# Sequence changes in a minibinder against 2-oxo-4-hydroxy-4-carboxy-5-ureidoimidazoline decarboxylase

The target was 2-oxo-4-hydroxy-4-carboxy-5-ureidoimidazoline decarboxylase.

Target sequence: MTTVEDALEGTTPLAQKVRAGGPYGSTEALVAQMRAVLPELTEEEKVQTLNAHPRIGEDPRRLSTRSLREQGGDTLPELERLNADYEQRFGFRFVVFVNRRPKSEIVEVLRRRLGRSRAEEIDEGLQAIVDIAEDRLRS

Starting binder sequence: SEKERFKRFKRFVKYQLRLFKRKNGLSDEEYEKYLKKLIDFYKRDRKKFRKSVIKLLKKNGYSGIEDFTDPQLVYLLFKVADRKGSAKALNLN

A model of the two together, with the target as the first chain:
């Protein structure tokens, strides 16, 4: 059974608030609550939640089994450079729900998202965290 | 309390509508129109608002949602609207 913490990459501010609202009678209710909690987080809590996620293209030896399954464990040097640029620009990690896409397509997503506002990227990253969590809970 | 529940509802509708606007291209005028419609309906009759949302969600394949919180129901409402690419679902009866 996948715990809230396992789905959300540990005891993040998001995971803590979701856990406090439990128990949940279904995966649908749990995921709906994850979405409901997002605007209640402070900006600092949102950034902490984003920074708990592993980088796409991270060293496979440092990834959880679920993260390896999701991104495949391979690295691309472009992803390392672009992750660094993203984090320098925005102050938090790039998070995307890969959804079986090749890393070359994710590179293009990252390039486009570098051109967006910080507020848009916080919202996008948090939605991706919940998309990933939903996928983990349903698999 | 009723005041805190309404405050949380408003904050969450604004959040969801902002996400929807970004993805589906609502104008600022359309954003304000739908925000006002949803908030006014909820404020006028919360029970009827909930029944209207649940009815729509059941038509769209959801079940076992009668005890969901207001934000959880609003999330699902926006999920339906987003899937259809249209704000029409936000025009509750």
């Amino acid at each position: 059974m996948t715990t809230v913490e396992d789905a959300l990459e540990g005891t993040t501010p998001l995971a803590q608030k979701v856990r406090a609202g439990g128990p949940y009678g279904s995966t649908e209710a749990l995921v709906a609550q994850m979405r409901a909690v997002l605007p209640e987080l402070t900006e600092e809590e949102k950034v902490q939640t984003l920074n708990a996620h592993p980088r796409i293209g991270e060293d496979p030896r440092r990834l959880s089994t679920r993260s390896l399954r999701e991104q495949g464990g391979d690295t691309l040097p472009e992803l390392e450079r672009l992750n660094a640029d993203y984090e320098q620009r925005f102050g938090f990690r790039f998070v995307v729900f890969v959804n079986r896409r090749p890393k070359s397509e994710i590179v293009e997503v990252l390039r486009r998202r570098l051109g967006r506002s910080r507020a848009e990227e916080i919202d996008e990253g948090l939605q991706a965290i919940v998309d990933i969590a939903e996928d983990r809970l349903r698999s | 309390s009723e005041k805190e529940r309404f405050k949380r509802f408003k904050r969450f509708v604004k959040y969801q509508l902002r996400l929807f606007k970004r993805k589906n291209g609502l104008s600022d005028e359309e954003y304000e129109k739908y925000l006002k419609k949803l908030i006014d309906f909820y404020k006028r009759d919360r029970k009827k608002f909930r029944k209207s949302v649940i009815k729509l969600l059941k038509k769209n394949g959801y079940s076992g949602i009668e005890d969901f919180t207001d934000p959880q129901l609003v999330y699902l409402l926006f999920k339906v609207a987003d899937r259809k690419g249209s704000a029409k679902a936000l025009n509750l009866n």

All structures and binding outcomes reported here were predicted by computation, not measured.

## R8Q

Binder R8, in helix 1, only grazed target E40. With glutamine in its place, predicted affinity fell sharply relative to the starting design. No reliable bound arrangement emerged. The arginine's positive charge may have attracted this acidic part of the target even without close contact.

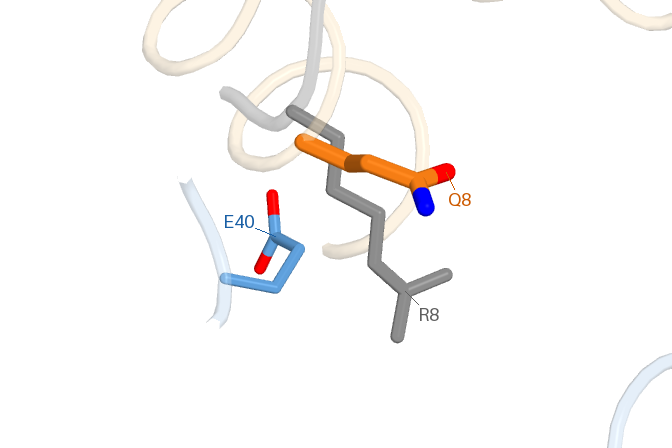
R8Q is shown with the old side chain in gray, the new one in orange and target E40 in blue. Throughout, dashed lines are the polar contacts of just the one model drawn; the text goes by what most predictions agree on, which may be fewer bonds.

## R22Y

R22, further along binder helix 1, lay against target E120 and formed a salt bridge with D123. The change to tyrosine was computed to be unfavorable. Y22 touched both acidic residues and hydrogen-bonded to D123, but a neutral ring was probably a poor substitute for the charge pair. Elsewhere, binder R11 gained a salt bridge to target E40 and binder Y15 reached target D123, while binder Y62, F68 and Q72 lost contacts with target E28, A29 and Q33, respectively.

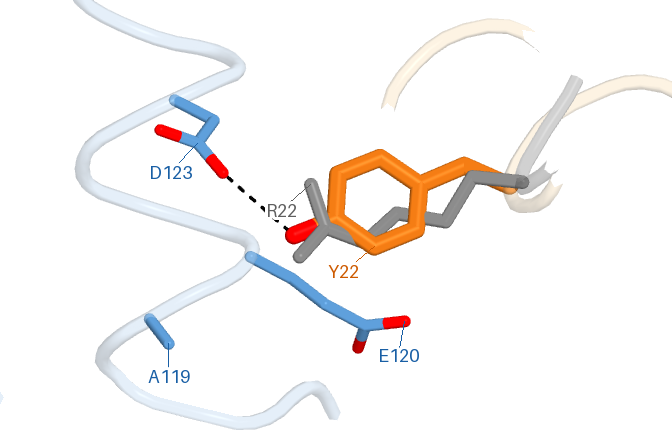
R22Y is shown with target A119, E120 and D123.

## F68L

F68, in a binder loop, rested on target E28 and A29. Leucine here was computed to be strongly unfavorable. L68 made no lasting target contact, and binder Y62, Q72 and Y75 also lost interactions, although R11 settled against target P39 and E40. The larger phenyl ring likely helped seat the loop and neighboring helix 4.

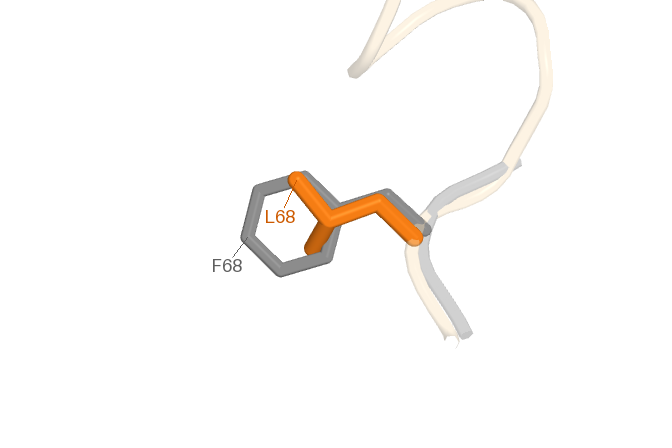
F68L is shown with the old binder overlaid on the new pose and no target residue near enough to draw.

## Y15H

Y15, in binder helix 1, packed against target L38 and P39 and hydrogen-bonded to Q127. Histidine brought a steep fall in predicted affinity, and the binder could not be placed with confidence. The smaller, more polar ring probably could not cover the nonpolar patch while also reaching Q127.

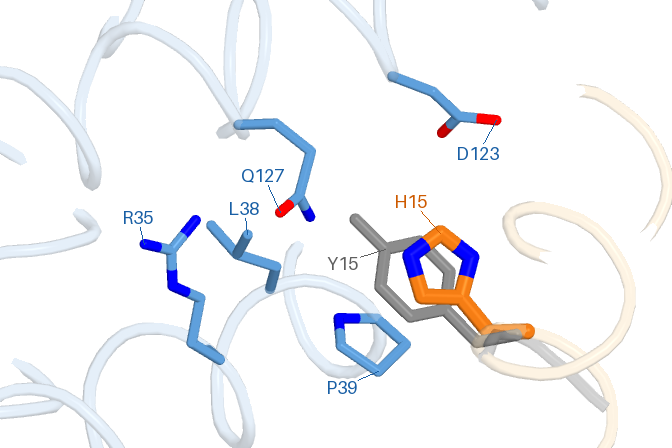
Y15H is overlaid on the earlier design's pose, with target R35, L38, P39, D123 and Q127.

## R11D

Binder R11, in helix 1, lightly touched target P39 and E40. Reversing its charge with aspartate was computed to be highly unfavorable. The model gave no dependable complex, plausibly because the new carboxylate repelled E40.

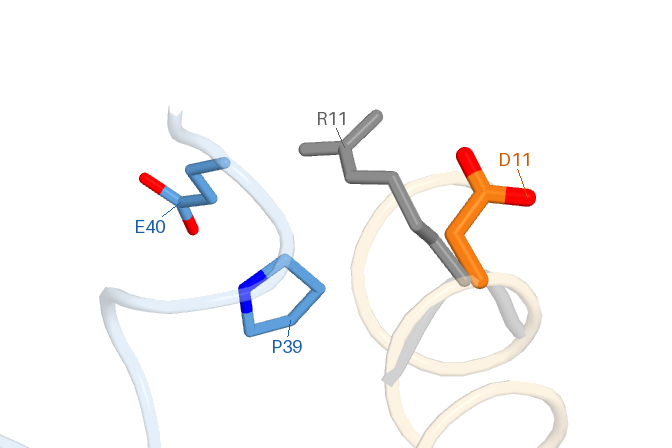
R11D is superimposed on the earlier design's pose beside target P39 and E40.

## Q72R

Q72, in binder helix 4, sat against target A32 and hydrogen-bonded to Q33. Predicted affinity fell substantially with arginine, and the binding mode became uncertain. The longer, charged side chain may have fitted poorly so close to the target helix.

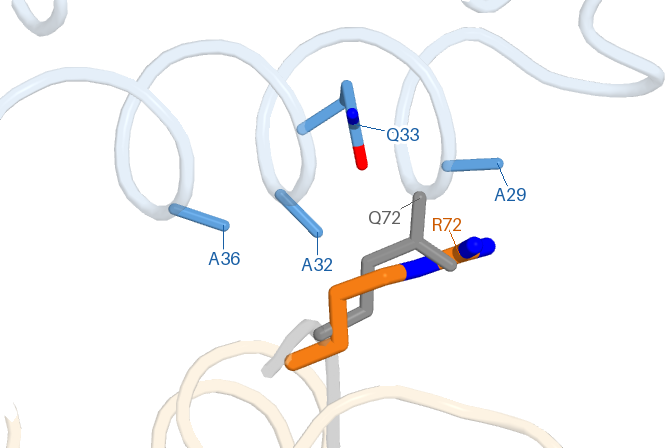
Q72R is shown with target A29, A32, Q33 and A36.

## L57V

L57, in binder helix 3, had no persistent contact with the target. When it became valine, predicted affinity rose, and this variant replaced the starting design as the current lead. V57 did not engage the target either, so contacts did not explain the gain. A smaller side chain may have adjusted the binder's own packing.

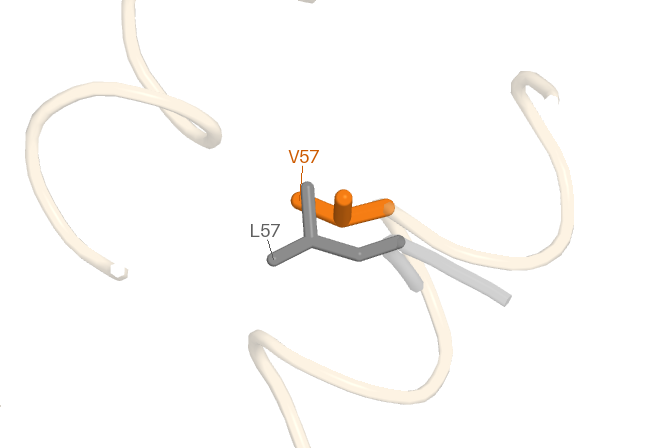
L57V is shown with no target residue close enough to draw.

## Q72W

On the L57V background, tryptophan replaced binder Q72, the helix 4 partner of target A32 and Q33. The change was computed to be very unfavorable, with no credible docked structure. Together with the arginine result, this suggested limited room for large side chains, a need for glutamine's hydrogen bond, or both.

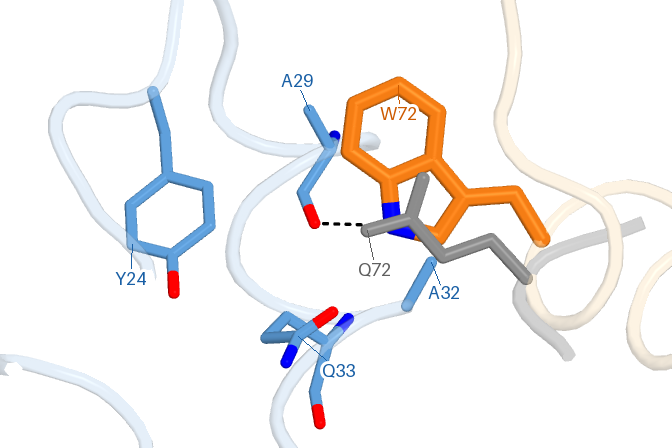
Q72W is shown with target Y24, A29, A32 and Q33.

## Y15W

Binder Y15, which spanned target L38, P39 and Q127, was changed to tryptophan. Predicted affinity fell far below that of the current lead. W15 still covered L38 and P39 and reached target D123, but the Q127 hydrogen bond was gone. Binder P71 met target A36, and binder R22 gained a salt bridge to target E120 while approaching the like-charged R116. The lost bond and possible repulsion may have outweighed the added contacts.

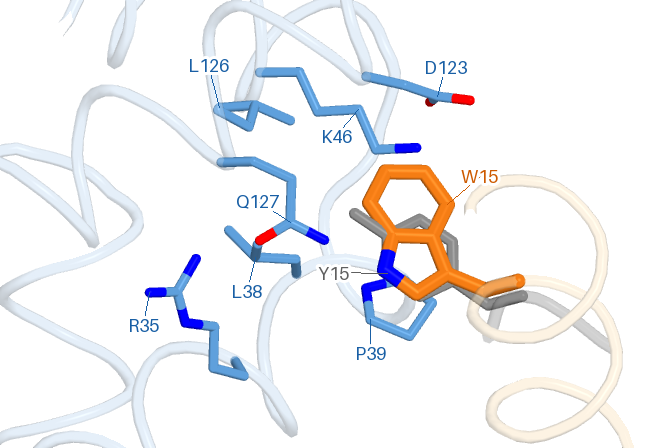
Y15W is shown among target R35, L38, P39, K46, D123, L126 and Q127.

## S52K

S52, in binder helix 3, made no sustained target contact. Lysine left predicted affinity essentially unchanged and was not carried forward. K52 likewise found no steady partner, so its charge was probably too remote to matter.

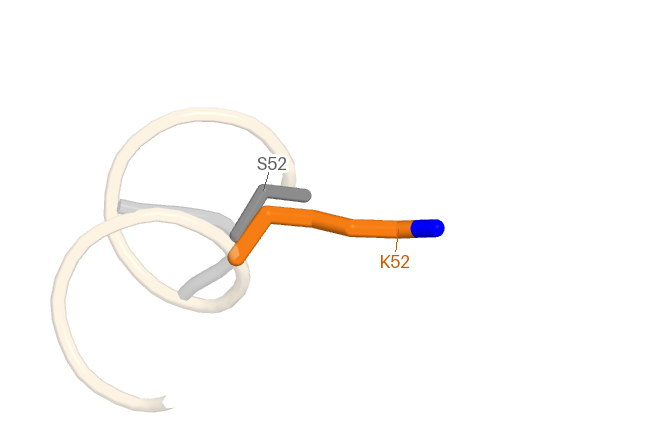
S52K is shown without target residues, none being nearby.

## R22H and Y75F

This variant changed binder R22, which contacted target E120 and D123, along with binder Y75 in helix 4, which lay across target A32 and R35 and hydrogen-bonded to R35. The pair was computed to be strongly unfavorable, and no trustworthy pose resulted. Histidine is shorter than arginine and mostly neutral, while phenylalanine lacks tyrosine's hydroxyl. Either difference could have been responsible.

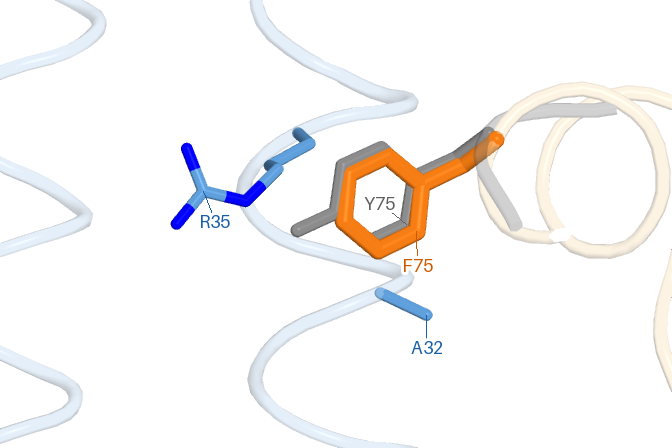
Y75F is shown with target A32 and R35.

## Y75K

Here binder Y75 alone was changed, exchanging the ring beside target A32 and R35 for lysine. A large fall in predicted affinity followed, with no well-defined complex. Lysine offered no flat surface to lay against R35 and may also have repelled it.

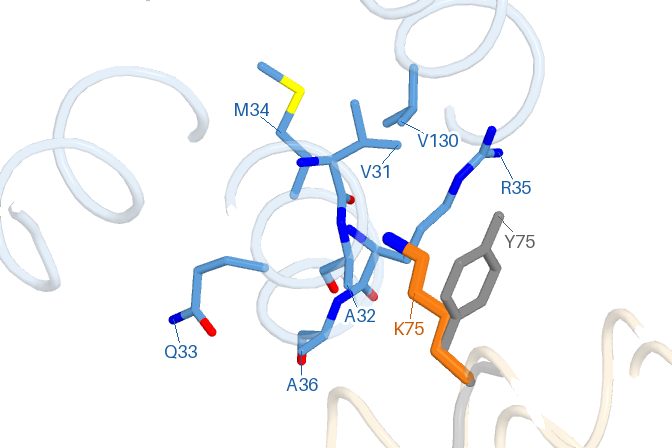
Y75K is overlaid on the earlier design's pose, with target V31, A32, Q33, M34, R35, A36 and V130.

## L76A and K79I

Both changes lay in binder helix 4. In the current lead, L76 skimmed target E28, and K79 made only glancing contact with target E28 and E134. Predicted affinity fell steeply for the combination, and the binder's placement was unresolved. Loss of charge attraction at position 79 or of supporting bulk at position 76 was plausible, but the two were not tested separately.

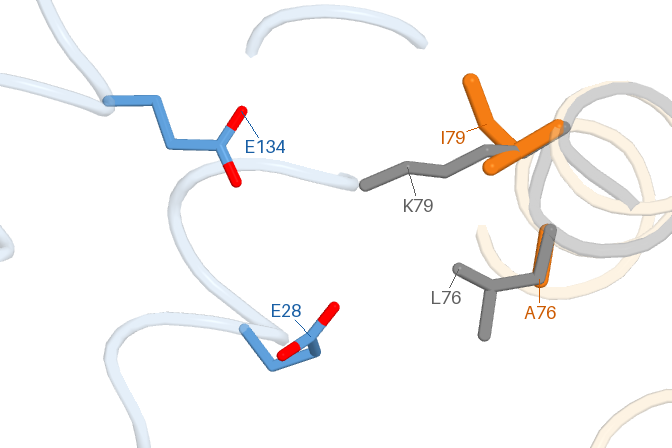
L76A and K79I are superimposed on the earlier design's pose near target E28 and E134.

## F12Y

F12, in binder helix 1, nestled against target R35, A36 and P39. Adding a hydroxyl to make tyrosine was computed to be highly unfavorable. Y12 kept P39 and both touched and hydrogen-bonded to target E40, but left R35 and A36. The polar tip probably suited the nonpolar surface around A36 poorly, and the new bond apparently did not compensate.

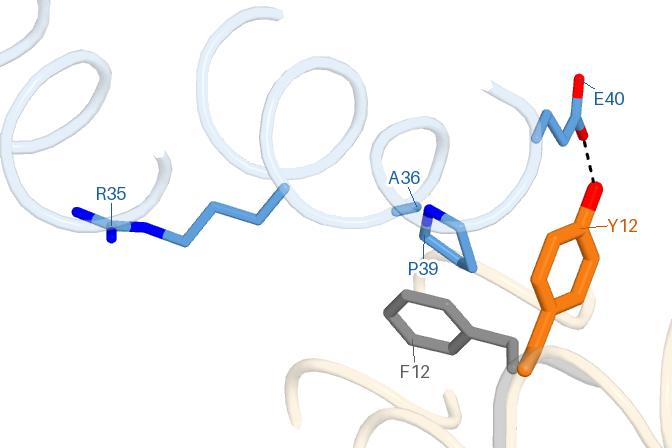
F12Y is shown with target R35, A36, P39 and E40.

## Y15N

Asparagine replaced binder Y15 opposite target L38, P39 and Q127. Predicted affinity fell by a wide margin, and the model settled on no convincing pose. Although asparagine can form hydrogen bonds, it was likely too short and polar to fill the tyrosine's place.

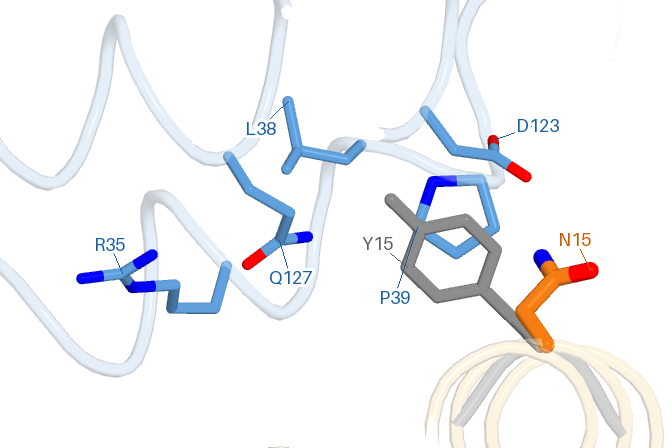
Y15N is laid onto the earlier design's pose, with target R35, L38, P39, D123 and Q127.

## Y15M

The same binder tyrosine, with its packing on target L38 and P39 and its bond to Q127, was changed to methionine. This was computed to be very unfavorable, leaving the bound structure uncertain. Hydrophobic character alone seemed insufficient at a site where tyrosine supplied both a rigid ring and a well-placed hydroxyl.

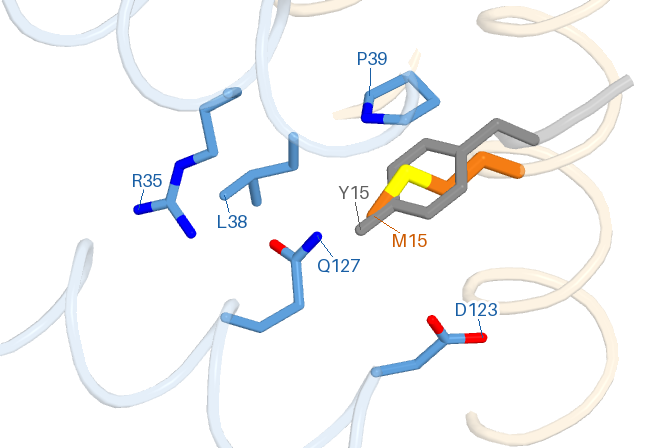
Y15M is shown beside target R35, L38, P39, D123 and Q127.

## N24M and V53A

Binder N24, in helix 1, and V53, in helix 3, both lacked stable target contacts. With methionine and alanine in their respective places, predicted affinity rose. The variant became the current lead, carrying both changes alongside L57V. Neither new residue engaged the target, leaving the gain unexplained by contacts. An effect on the binder's fold was possible, but could not be assigned to either change alone.

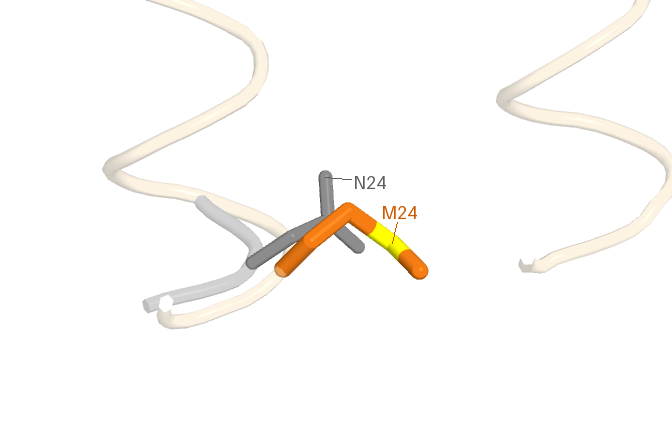
N24M is shown with no target residue within drawing range.

## L19F and Y75M

L19, in binder helix 1, leaned on target D123 and Q127, while binder Y75 contacted target A32 and R35. Changing them to phenylalanine and methionine was computed to be strongly unfavorable. No reliable complex was obtained. Crowding at position 19, loss of the ring at position 75, or both may have unseated the binder.

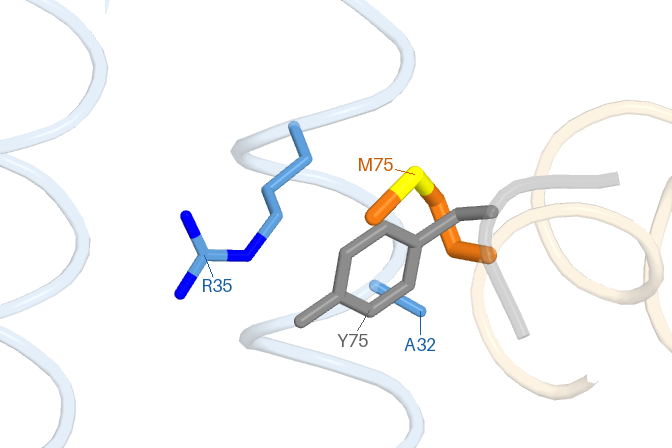
Y75M is shown with target A32 and R35.

## F12M

Methionine replaced binder F12, the helix 1 ring that touched target R35, A36 and P39. The change was computed to be favorable and joined the current lead. M12 retained A36 and P39 but not R35, and binder R11 ceased to pack against target P39, so the gain did not come from additional contacts. A flexible, nonpolar chain may have fitted this patch more comfortably than phenylalanine, while keeping the A36 contact that tyrosine had lost.

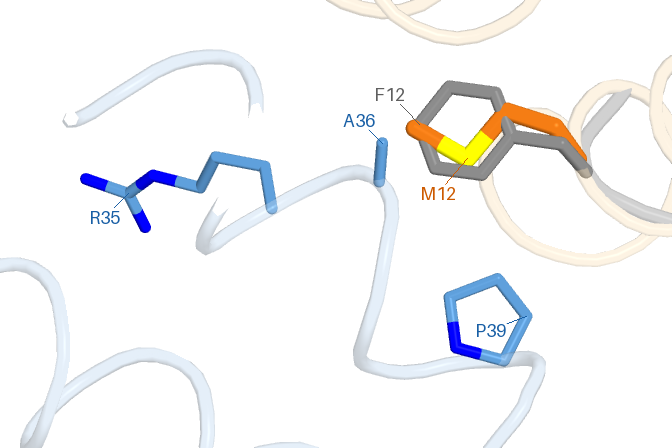
F12M is shown with target R35, A36 and P39.

## The design with F12M, N24M, V53A and L57V

The best design overall carried these four changes. Its predicted affinity was far above that of the starting design, and its interface was modelled with confidence.

Final binder sequence: SEKERFKRFKRMVKYQLRLFKRKMGLSDEEYEKYLKKLIDFYKRDRKKFRKSAIKLVKKNGYSGIEDFTDPQLVYLLFKVADRKGSAKALNLN

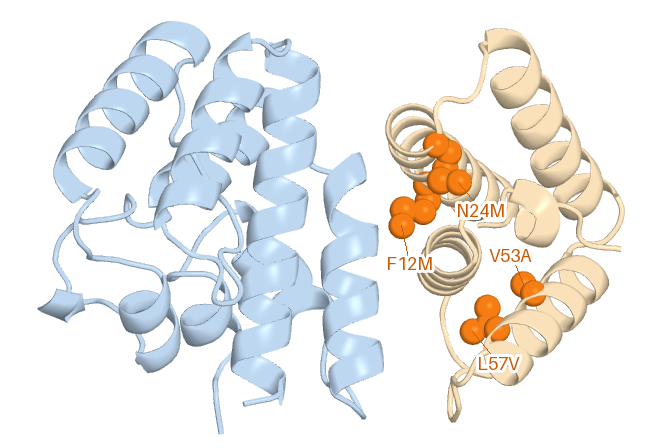
The whole final complex is shown with the target in pale blue, the binder in pale orange and the side chains changed from the start as orange spheres.

## What the predictions favored

Along binder helix 1, the predictions favored a largely nonpolar center flanked by positive charge. M12 covered target A36 and P39, Y15 bridged target L38, P39 and Q127, and L19 lay against target D123 and Q127. Position 12 did best with a flexible hydrophobic chain and poorly with tyrosine. Position 15 preferred tyrosine to histidine, tryptophan, asparagine and methionine. On the flanks, binder R11 paired with target E40, and binder R18 and R22 with target D123. Removing the positive charge at binder position 8 or 22, or reversing it at 11, lowered predicted affinity, even where direct contact had been slight.

In the second patch, binder Y62 met target E28, binder F68 covered target E28, A29 and A32, and binder K79 formed a salt bridge with target E134. The predictions favored keeping aromatic rings at binder positions 68 and 75, the latter against target A32 and R35, and glutamine at 72 beside target Q33. They argued against bulky replacements at 72 and against lysine facing target R35, so extra positive charge was not a general benefit. Three of the four retained changes made no steady target contact, which suggested preserving these interface side chains while exploring the binder positions around them.